Designing a nanobody against RsfS

The target is the ribosomal silencing factor RsfS from Clostridia, a protein that keeps ribosomal subunits from joining. The binding site spans a face of its β-sheet, with neighboring helices and loops. All structures and binding effects here are inferred by computation, not observed in experiments.

Target sequence: MESRELVEKIVSILEEKKAKDLNIIDIREISILADYFVICSGTSTTHIKTLADEVEEKMLEAGIELLHKEGYNSARWILLDYGEVVVHIFHEEDRQFYNLERLWADGVMKHRQ

Starting nanobody: EVQLVESGGGLVQAGGSLRLSCAASGSISSAMVMGWYRQAPGKQRVVVASIFANNLLLYSNSVKGRFTISRDNAKNTVYLQMNSLKPEDTAVYYCWLQKGPGDEYWGQGTQVTVSS

A model of the two together, with the target as the first chain:
């Protein structure tokens, strides 16, 4: 499956489960292995875990296995690794402090102290 | 709280190599992302390389192919191997990691000077 098709499938699942502030970042210029980040927020630890569970379940039903999962237990920042596409699910109250999409958004990250 | 201490900086001729180390006072296995920033004289601090919890590596275009980030969780240490160094790489290099909300930590920096 092409990385663009992976993104579209993951985005559809996340939208169905009411993920907030969904964003797609092309990281191909700065990454050796991955093509895209898919970033979104959930409203609670339960919602964030539901988003992660639904992505994993629906992707598995499509024959696509998760390579790595991190941060699931605390559910403040969950990372789901699908190889060319890496999904990041943040708690909405904390999204702005992680600055993930700003870290690499313009190829030169400007850090504010 | 995590404290980060960089080492391995110094003066090197263009074309040379240096290996930076960043020792953490606590476990780095819980970090979601860690990395290296640099600040050249009169410029903004910019990202050089990062490593995620899943071992995904990101590099700025200016260092891709020349620099390698790695980590050793058992030693709580992050490394930056810098090869084919150029005068433009002259900067203070800072180690950085992020574990969670408001949970961002910085080292005090180590000077790298690349002479022509």
């Amino acid at each position: 499956m092409e990385s663009r098709e992976l993104v579209e499938k993951i985005v559809s699942i996340l939208e169905e489960k009411k993920a907030k502030d969904l964003n797609i970042i092309d990281i191909r210029e700065i990454s050796i292995l991955a093509d895209y980040f898919v970033i979104c927020s959930g409203t609670s630890t339960t919602h964030i875990k539901t988003l992660a569970d639904e992505v994993e379940e629906k992707m598995l039903e499509a024959g696509i296995e998760l390579l790595h999962k991190e941060g699931y237990n605390s559910a403040r920042w969950i990372l789901l690794d699908y190889g060319e596409v890496v999904v990041h699910i943040f708690h909405e109250e904390d999204r702005q402090f992680y600055n993930l999409e700003r870290l690499w958004a313009d190829g030169v990250m400007k850090h504010r102290q | 709280e995590v404290q980060l201490v960089e080492s391995g900086g110094g003066l090197v001729q263009a074309g040379g190599s240096l290996r930076l180390s960043c020792a953490a006072s606590g476990s780095i296995s819980s970090a979601m992302v860690m990395g290296w920033y640099r600040q050249a004289p009169g410029k903004q601090r910019v990202v050089v390389a990062s490593i995620f919890a899943n071992n995904l590596l990101l590099y700025s275009n200016s260092v891709k192919g020349r620099f390698t980030i790695s980590r050793d969780n058992a030693k709580n240490t992050v490394y930056l191997q810098m090869n084919s160094l150029k005068p433009e790489d002259t900067a203070v290099y800072y180690c950085w990691l992020q574990k969670g909300p408001g949970d961002e930590y910085w080292g005090q920096g180590t000077q790298v000077t690349v002479s022509s």

Residues are numbered sequentially along each chain, not by an antibody scheme. Mutations are always in the binder, and each variant is built from, and compared with, the best design so far.

1. Leu56Tyr + Leu58Tyr changes two CDR2 leucines. The first touches target Ala34 and Phe37, the second target Ile30, Ser31, Phe37 and Trp104. The predicted verdict is a greatly impaired binder. No reliable binding arrangement emerges, perhaps because two large rings overfill this mostly nonpolar patch.

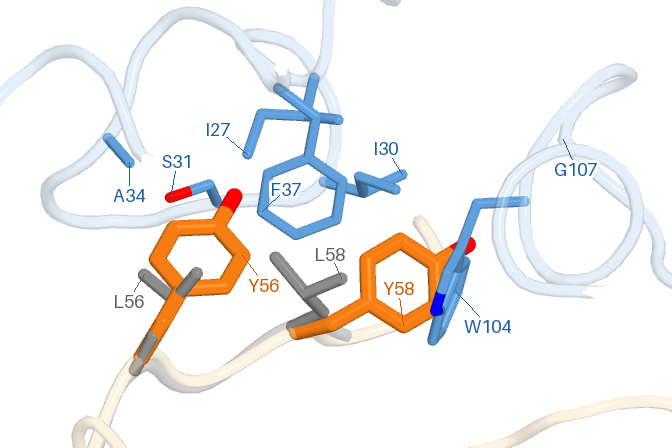
Leu56Tyr + Leu58Tyr laid onto the earlier pose near target Ala34, Phe37 and Trp104, with old side chains gray, new ones orange and target residues blue. Each close-up shows one of several predicted models, with close polar atoms joined by dashes; only those that persist from model to model count as bonds in the text.

2. Ser29Gly + Asn54Asp alters a CDR1 serine with no steady contact and a CDR2 asparagine that touches target His68 and Leu79 and hydrogen-bonds to target Asp81. The computed consequence for complex formation is little difference. Asp54 keeps these neighbors but trades the hydrogen bond for a like-charge pairing, which seems tolerated. Neither mutation is kept.

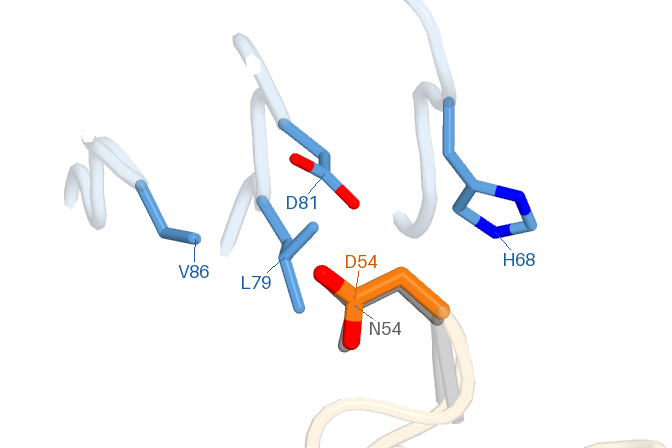
Asn54Asp with target His68, Leu79 and Asp81.

3. Met32Trp + Leu58Val changes Leu58 and a CDR1 methionine resting on target Glu70 and Trp77. Introducing the pair sharply lowers predicted affinity. The complex cannot be placed with confidence, and either the added bulk or the shortened side chain could be responsible.

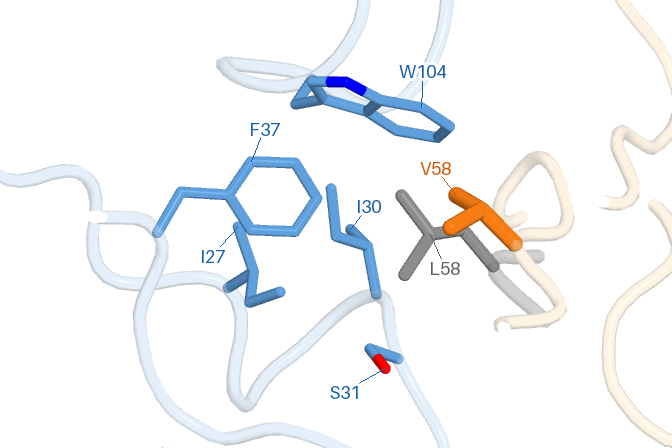
Leu58Val with target Ile30, Phe37 and Trp104.

4. Phe52Tyr + Leu58Lys changes Leu58 and the CDR2 ring lying against target Phe37, His88 and Leu100. This binder is a far weaker predicted hit, again without a dependable pose. Both mutations bring polar groups into largely nonpolar surroundings, where shedding water is probably costly.

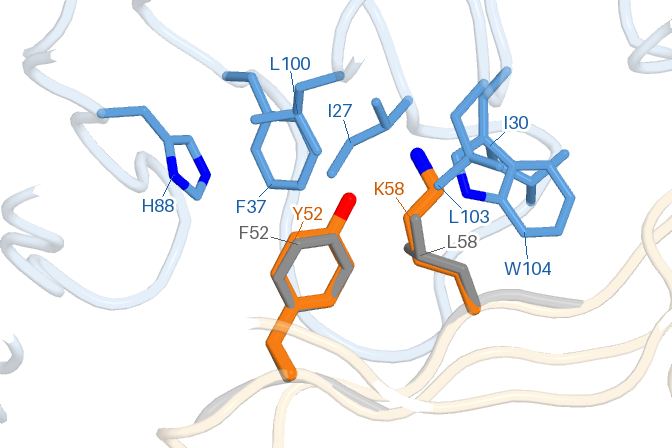
Phe52Tyr + Leu58Lys laid onto the earlier pose near target Phe37, His88, Leu100 and Trp104.

5. Asn54Asp + Gly102Thr revisits the asparagine beside target Asp81 and replaces a CDR3 glycine that grazes target Phe97. The expectation is that the pair strengthens binding. Thr102 packs against Phe97, while binder Met32 and Trp96 reach target Leu79 and Tyr98, respectively. Since Asp54 brought no gain in variant 2, threonine is the likelier contributor, though it is not tested alone. Both mutations are carried forward.

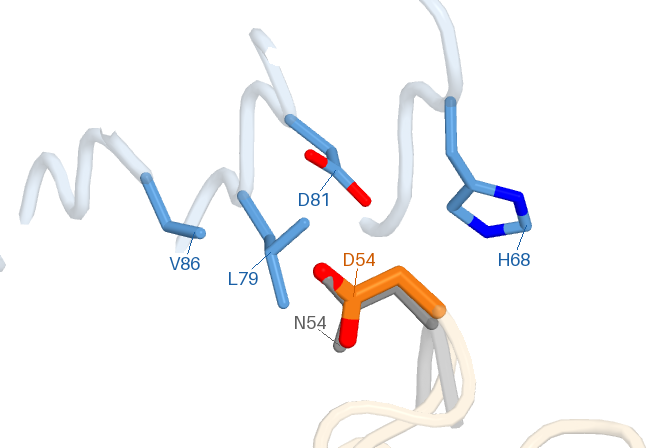
Asn54Asp with target His68, Leu79, Asp81 and Val86.

6. Leu58Val + Tyr59Gln shortens Leu58 and replaces a CDR2 tyrosine that touches target Ile32 and forms a backbone hydrogen bond with target Ile30. The modelled verdict is an impaired binder. The backbone bond survives, but Gln59 loses Ile32, and Val58 reaches only Ile30. Lost nonpolar packing is the likely cost.

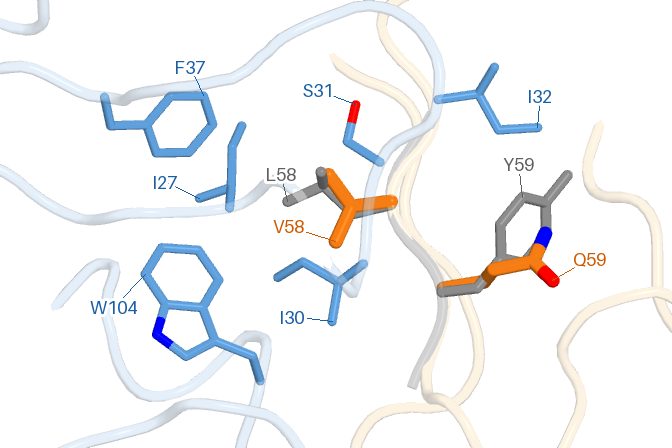
Leu58Val + Tyr59Gln with target Ile30, Ile32, Phe37 and Trp104.

7. Val33Met + Gly100Asp changes a CDR1 valine touching target Tyr98 and a CDR3 glycine skimming target Trp77. For complex formation, the prediction is a gain. The longer Met33 spans target Trp77, Tyr98 and Leu103. Asp100 forms a salt bridge with target Arg76, to which binder Thr102, leaving target Phe97, now hydrogen-bonds. Packing and charge pairing may both help, and both mutations are kept.

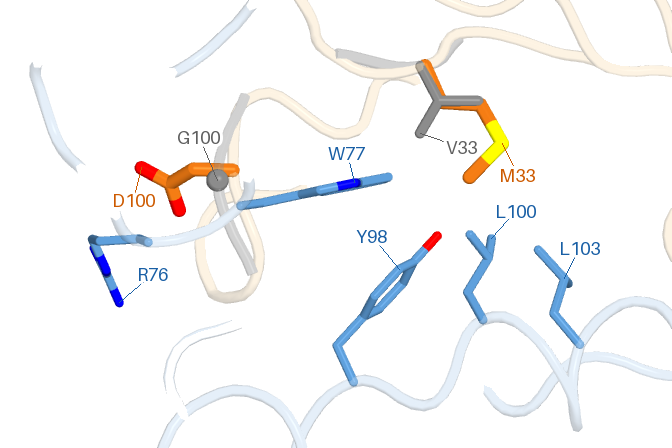
Val33Met + Gly100Asp with target Arg76, Trp77, Tyr98 and Leu103.

8. Ser50Val replaces a small CDR2 residue at the edge of target Trp104. Introducing it lowers predicted affinity. Val50 makes no steady contact, binder Val47 loses Trp104, and binder Phe52 loses target Leu79. A branched side chain may disturb its neighbors' packing.

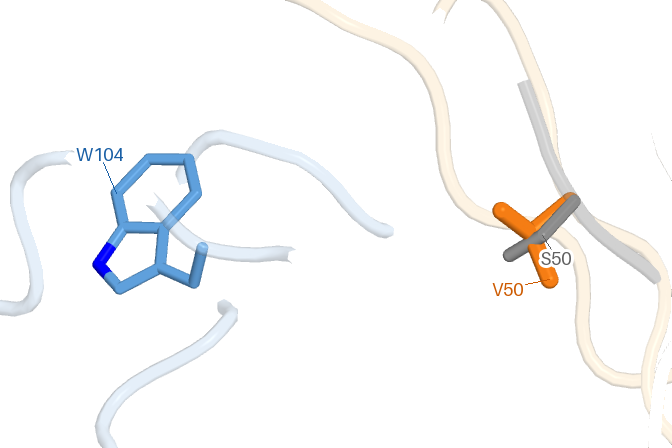
Ser50Val with target Trp104.

9. Ser29Thr + Pro101Ile changes the noncontacting serine and a CDR3 proline nestled against target Arg76, Trp77, Phe90 and Asp94. The result is a weaker computed hit. Ile101 keeps those neighbors and adds target Gln96, but binder Asp100 and Thr102 both lose their bonds to Arg76. Proline's rigid ring may hold the loop in shape for them.

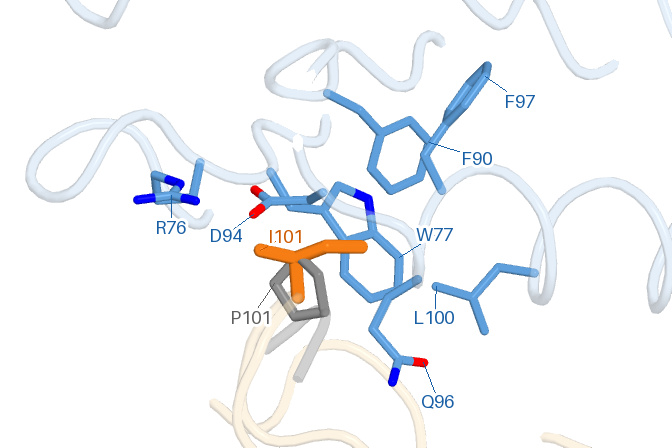
Pro101Ile with target Arg76, Trp77, Phe90, Asp94 and Gln96.

10. Trp96Asn removes a large CDR3 ring that only brushes target Tyr98. The expectation is that it strengthens binding. Asn96 has no steady contact, binder Ser50 settles against target Trp104, and binder Met33 loses target Trp77. These shifts do not clearly explain the gain, though less bulk may ease the fit. The mutation is carried forward.

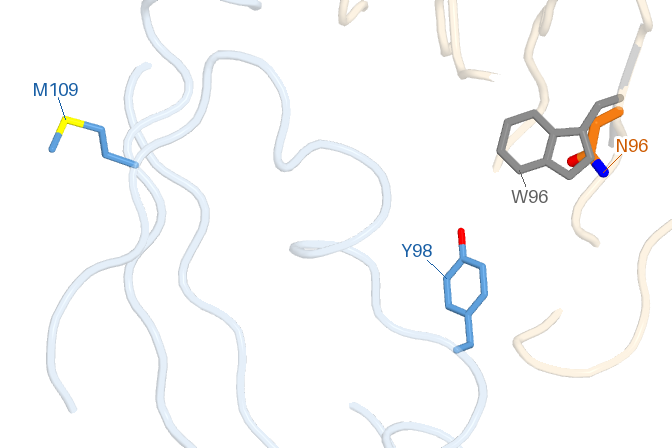
Trp96Asn with target Tyr98 and Met109.

11. Leu58Asp + Tyr59Trp changes the leucine against target Phe37 and Trp104 and the tyrosine backbone-bonded to target Ile30. The predicted verdict is a severely impaired binder. No credible pose is found. Burying a carboxylate in a nonpolar patch is a plausible cause, although the larger ring may contribute.

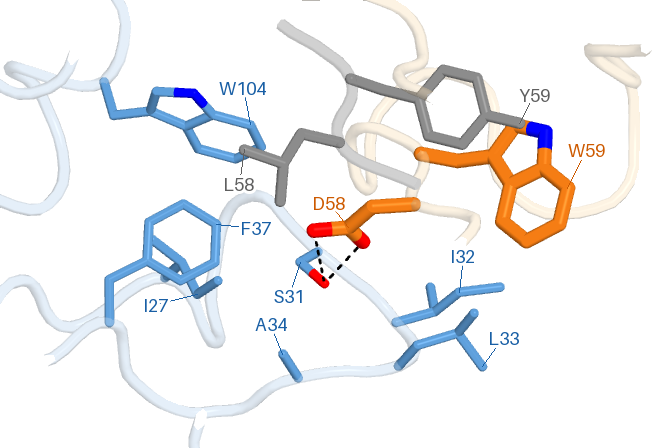
Leu58Asp + Tyr59Trp with target Ile32, Phe37 and Trp104.

12. Ser50His + Asp54Tyr enlarges the serine on target Trp104 and the aspartate beside target His68, Leu79 and Asp81. The computed consequence is a large loss. The binder shifts, taking Tyr54 to target Arg76, Trp77 and Asp94, while His50 merely grazes target Leu33. Framework contacts with target Leu103 disappear. The original arrangement probably lacks room for one or both rings.

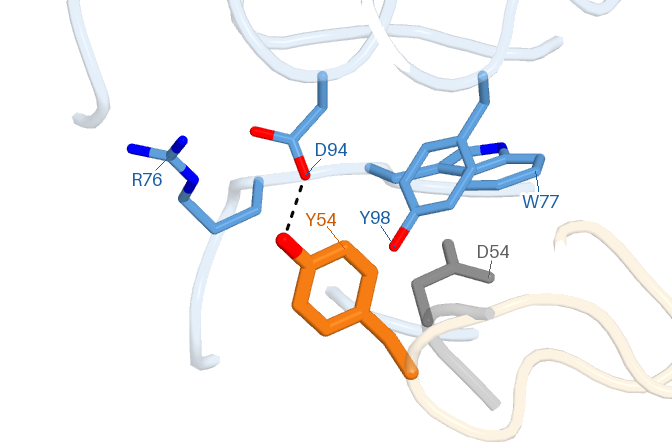
Asp54Tyr with target Arg76, Trp77 and Asp94, the old binder laid onto the new pose.

13. Gln98Arg replaces a CDR3 glutamine lying against target Tyr98. Introducing it lowers modelled affinity. The arginine touches target Trp77 instead, and the salt bridge from binder Asp100 to target Arg76 disappears. The new positive charge may compete for the aspartate or repel Arg76.

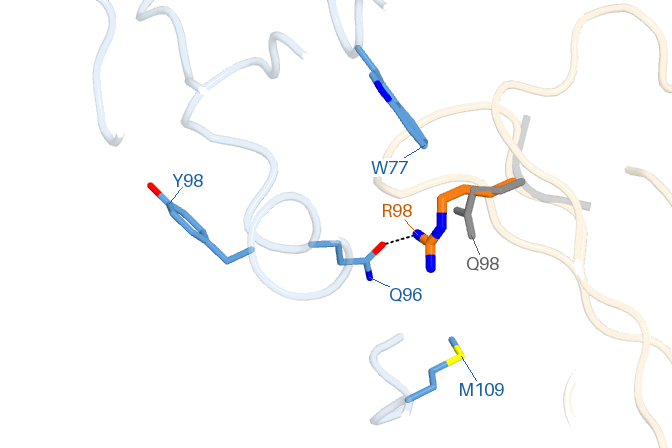
Gln98Arg with target Trp77 and Tyr98.

14. Ser50Val + Phe52Tyr changes the serine on target Trp104 and the ring now contacting target Phe37, Trp77, Leu79, His88 and Leu100. This is a much weaker predicted hit. Val50 touches Trp104 this time, but Tyr52 loses Leu100. Valine alone cost less in variant 8, on an earlier design, which suggests that the hydroxyl adds a penalty.

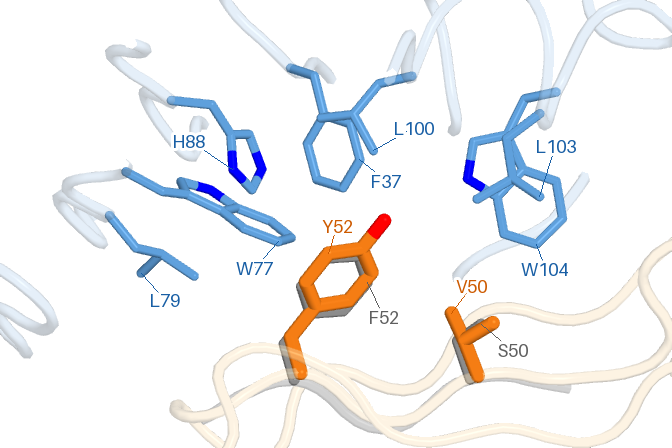
Ser50Val + Phe52Tyr with target Phe37, His88, Leu100 and Trp104.

15. Leu57Phe changes a CDR2 residue with only glancing contact to target Ile30, Ser31 and Ile32. The expectation is that it weakens binding. Phenylalanine stays just as peripheral, so the contacts do not explain the loss.

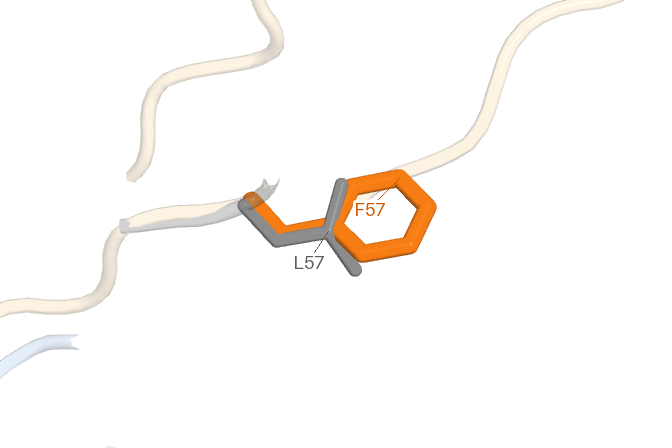
Leu57Phe, with no target residue near enough to draw.

16. Asp54Asn + Thr102Gly restores two starting residues, replacing the aspartate near target Asp81 and the threonine hydrogen-bonded to target Arg76. The computed verdict is a greatly impaired binder. Asn54 regains its hydrogen bond to Asp81, but Gly102 loses Arg76, and packing by binder Ser50 and Phe52 thins. Together with variants 2 and 5, this points toward Thr102 without isolating it.

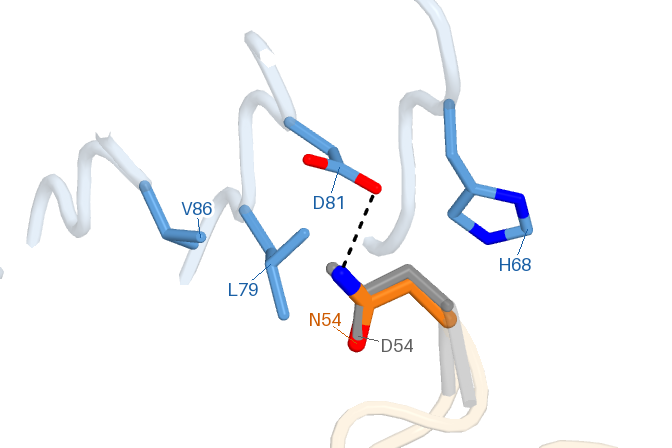
Asp54Asn with target His68, Leu79 and Asp81.

The best design overall is variant 10, carrying Val33Met + Asn54Asp + Trp96Asn + Gly100Asp + Gly102Thr. It is predicted to bind far better than the starting nanobody, with a confidently modelled interface.

Final nanobody: EVQLVESGGGLVQAGGSLRLSCAASGSISSAMMMGWYRQAPGKQRVVVASIFADNLLLYSNSVKGRFTISRDNAKNTVYLQMNSLKPEDTAVYYCNLQKDPTDEYWGQGTQVTVSS

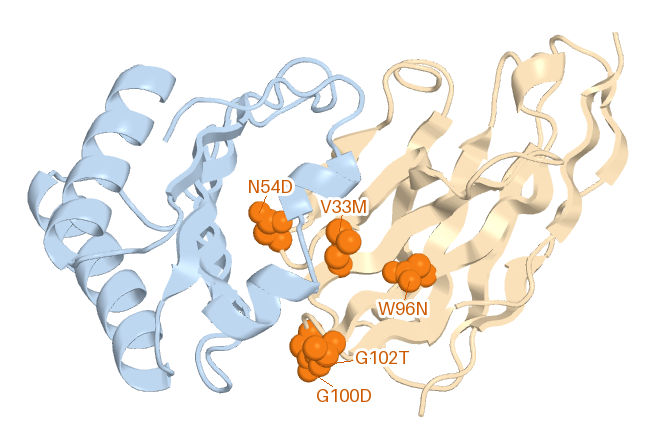
The whole final complex, with the target pale blue, the binder pale orange and side chains that differ from the start as orange spheres.

For this target, the predictions favor a close-fitting nonpolar core. Binder Phe52, Leu56 and Leu58 gather around target Phe37, while Met33 and framework Tyr37 and Val47 cover target Leu103. Binder Met32 rests on target Trp77, and the backbone at binder position 59 bonds to target Ile30. Beside this core, the predictions favor polar partners for target Arg76: an acid at binder position 100 and a hydrogen-bonding threonine at 102, with proline between them. They also prefer a small serine at 50, asparagine over tryptophan at 96, and leucine over phenylalanine at 57. Aspartate at 54 is tolerated despite the nearby target Asp81.

The predictions disfavor arginine at binder position 98, larger residues at 50, tyrosine at 52, and any change that breaks the bonds to target Arg76. Every variant replacing binder Leu58 also fares worse, whether the replacement is larger, smaller or charged, although each carries a second mutation.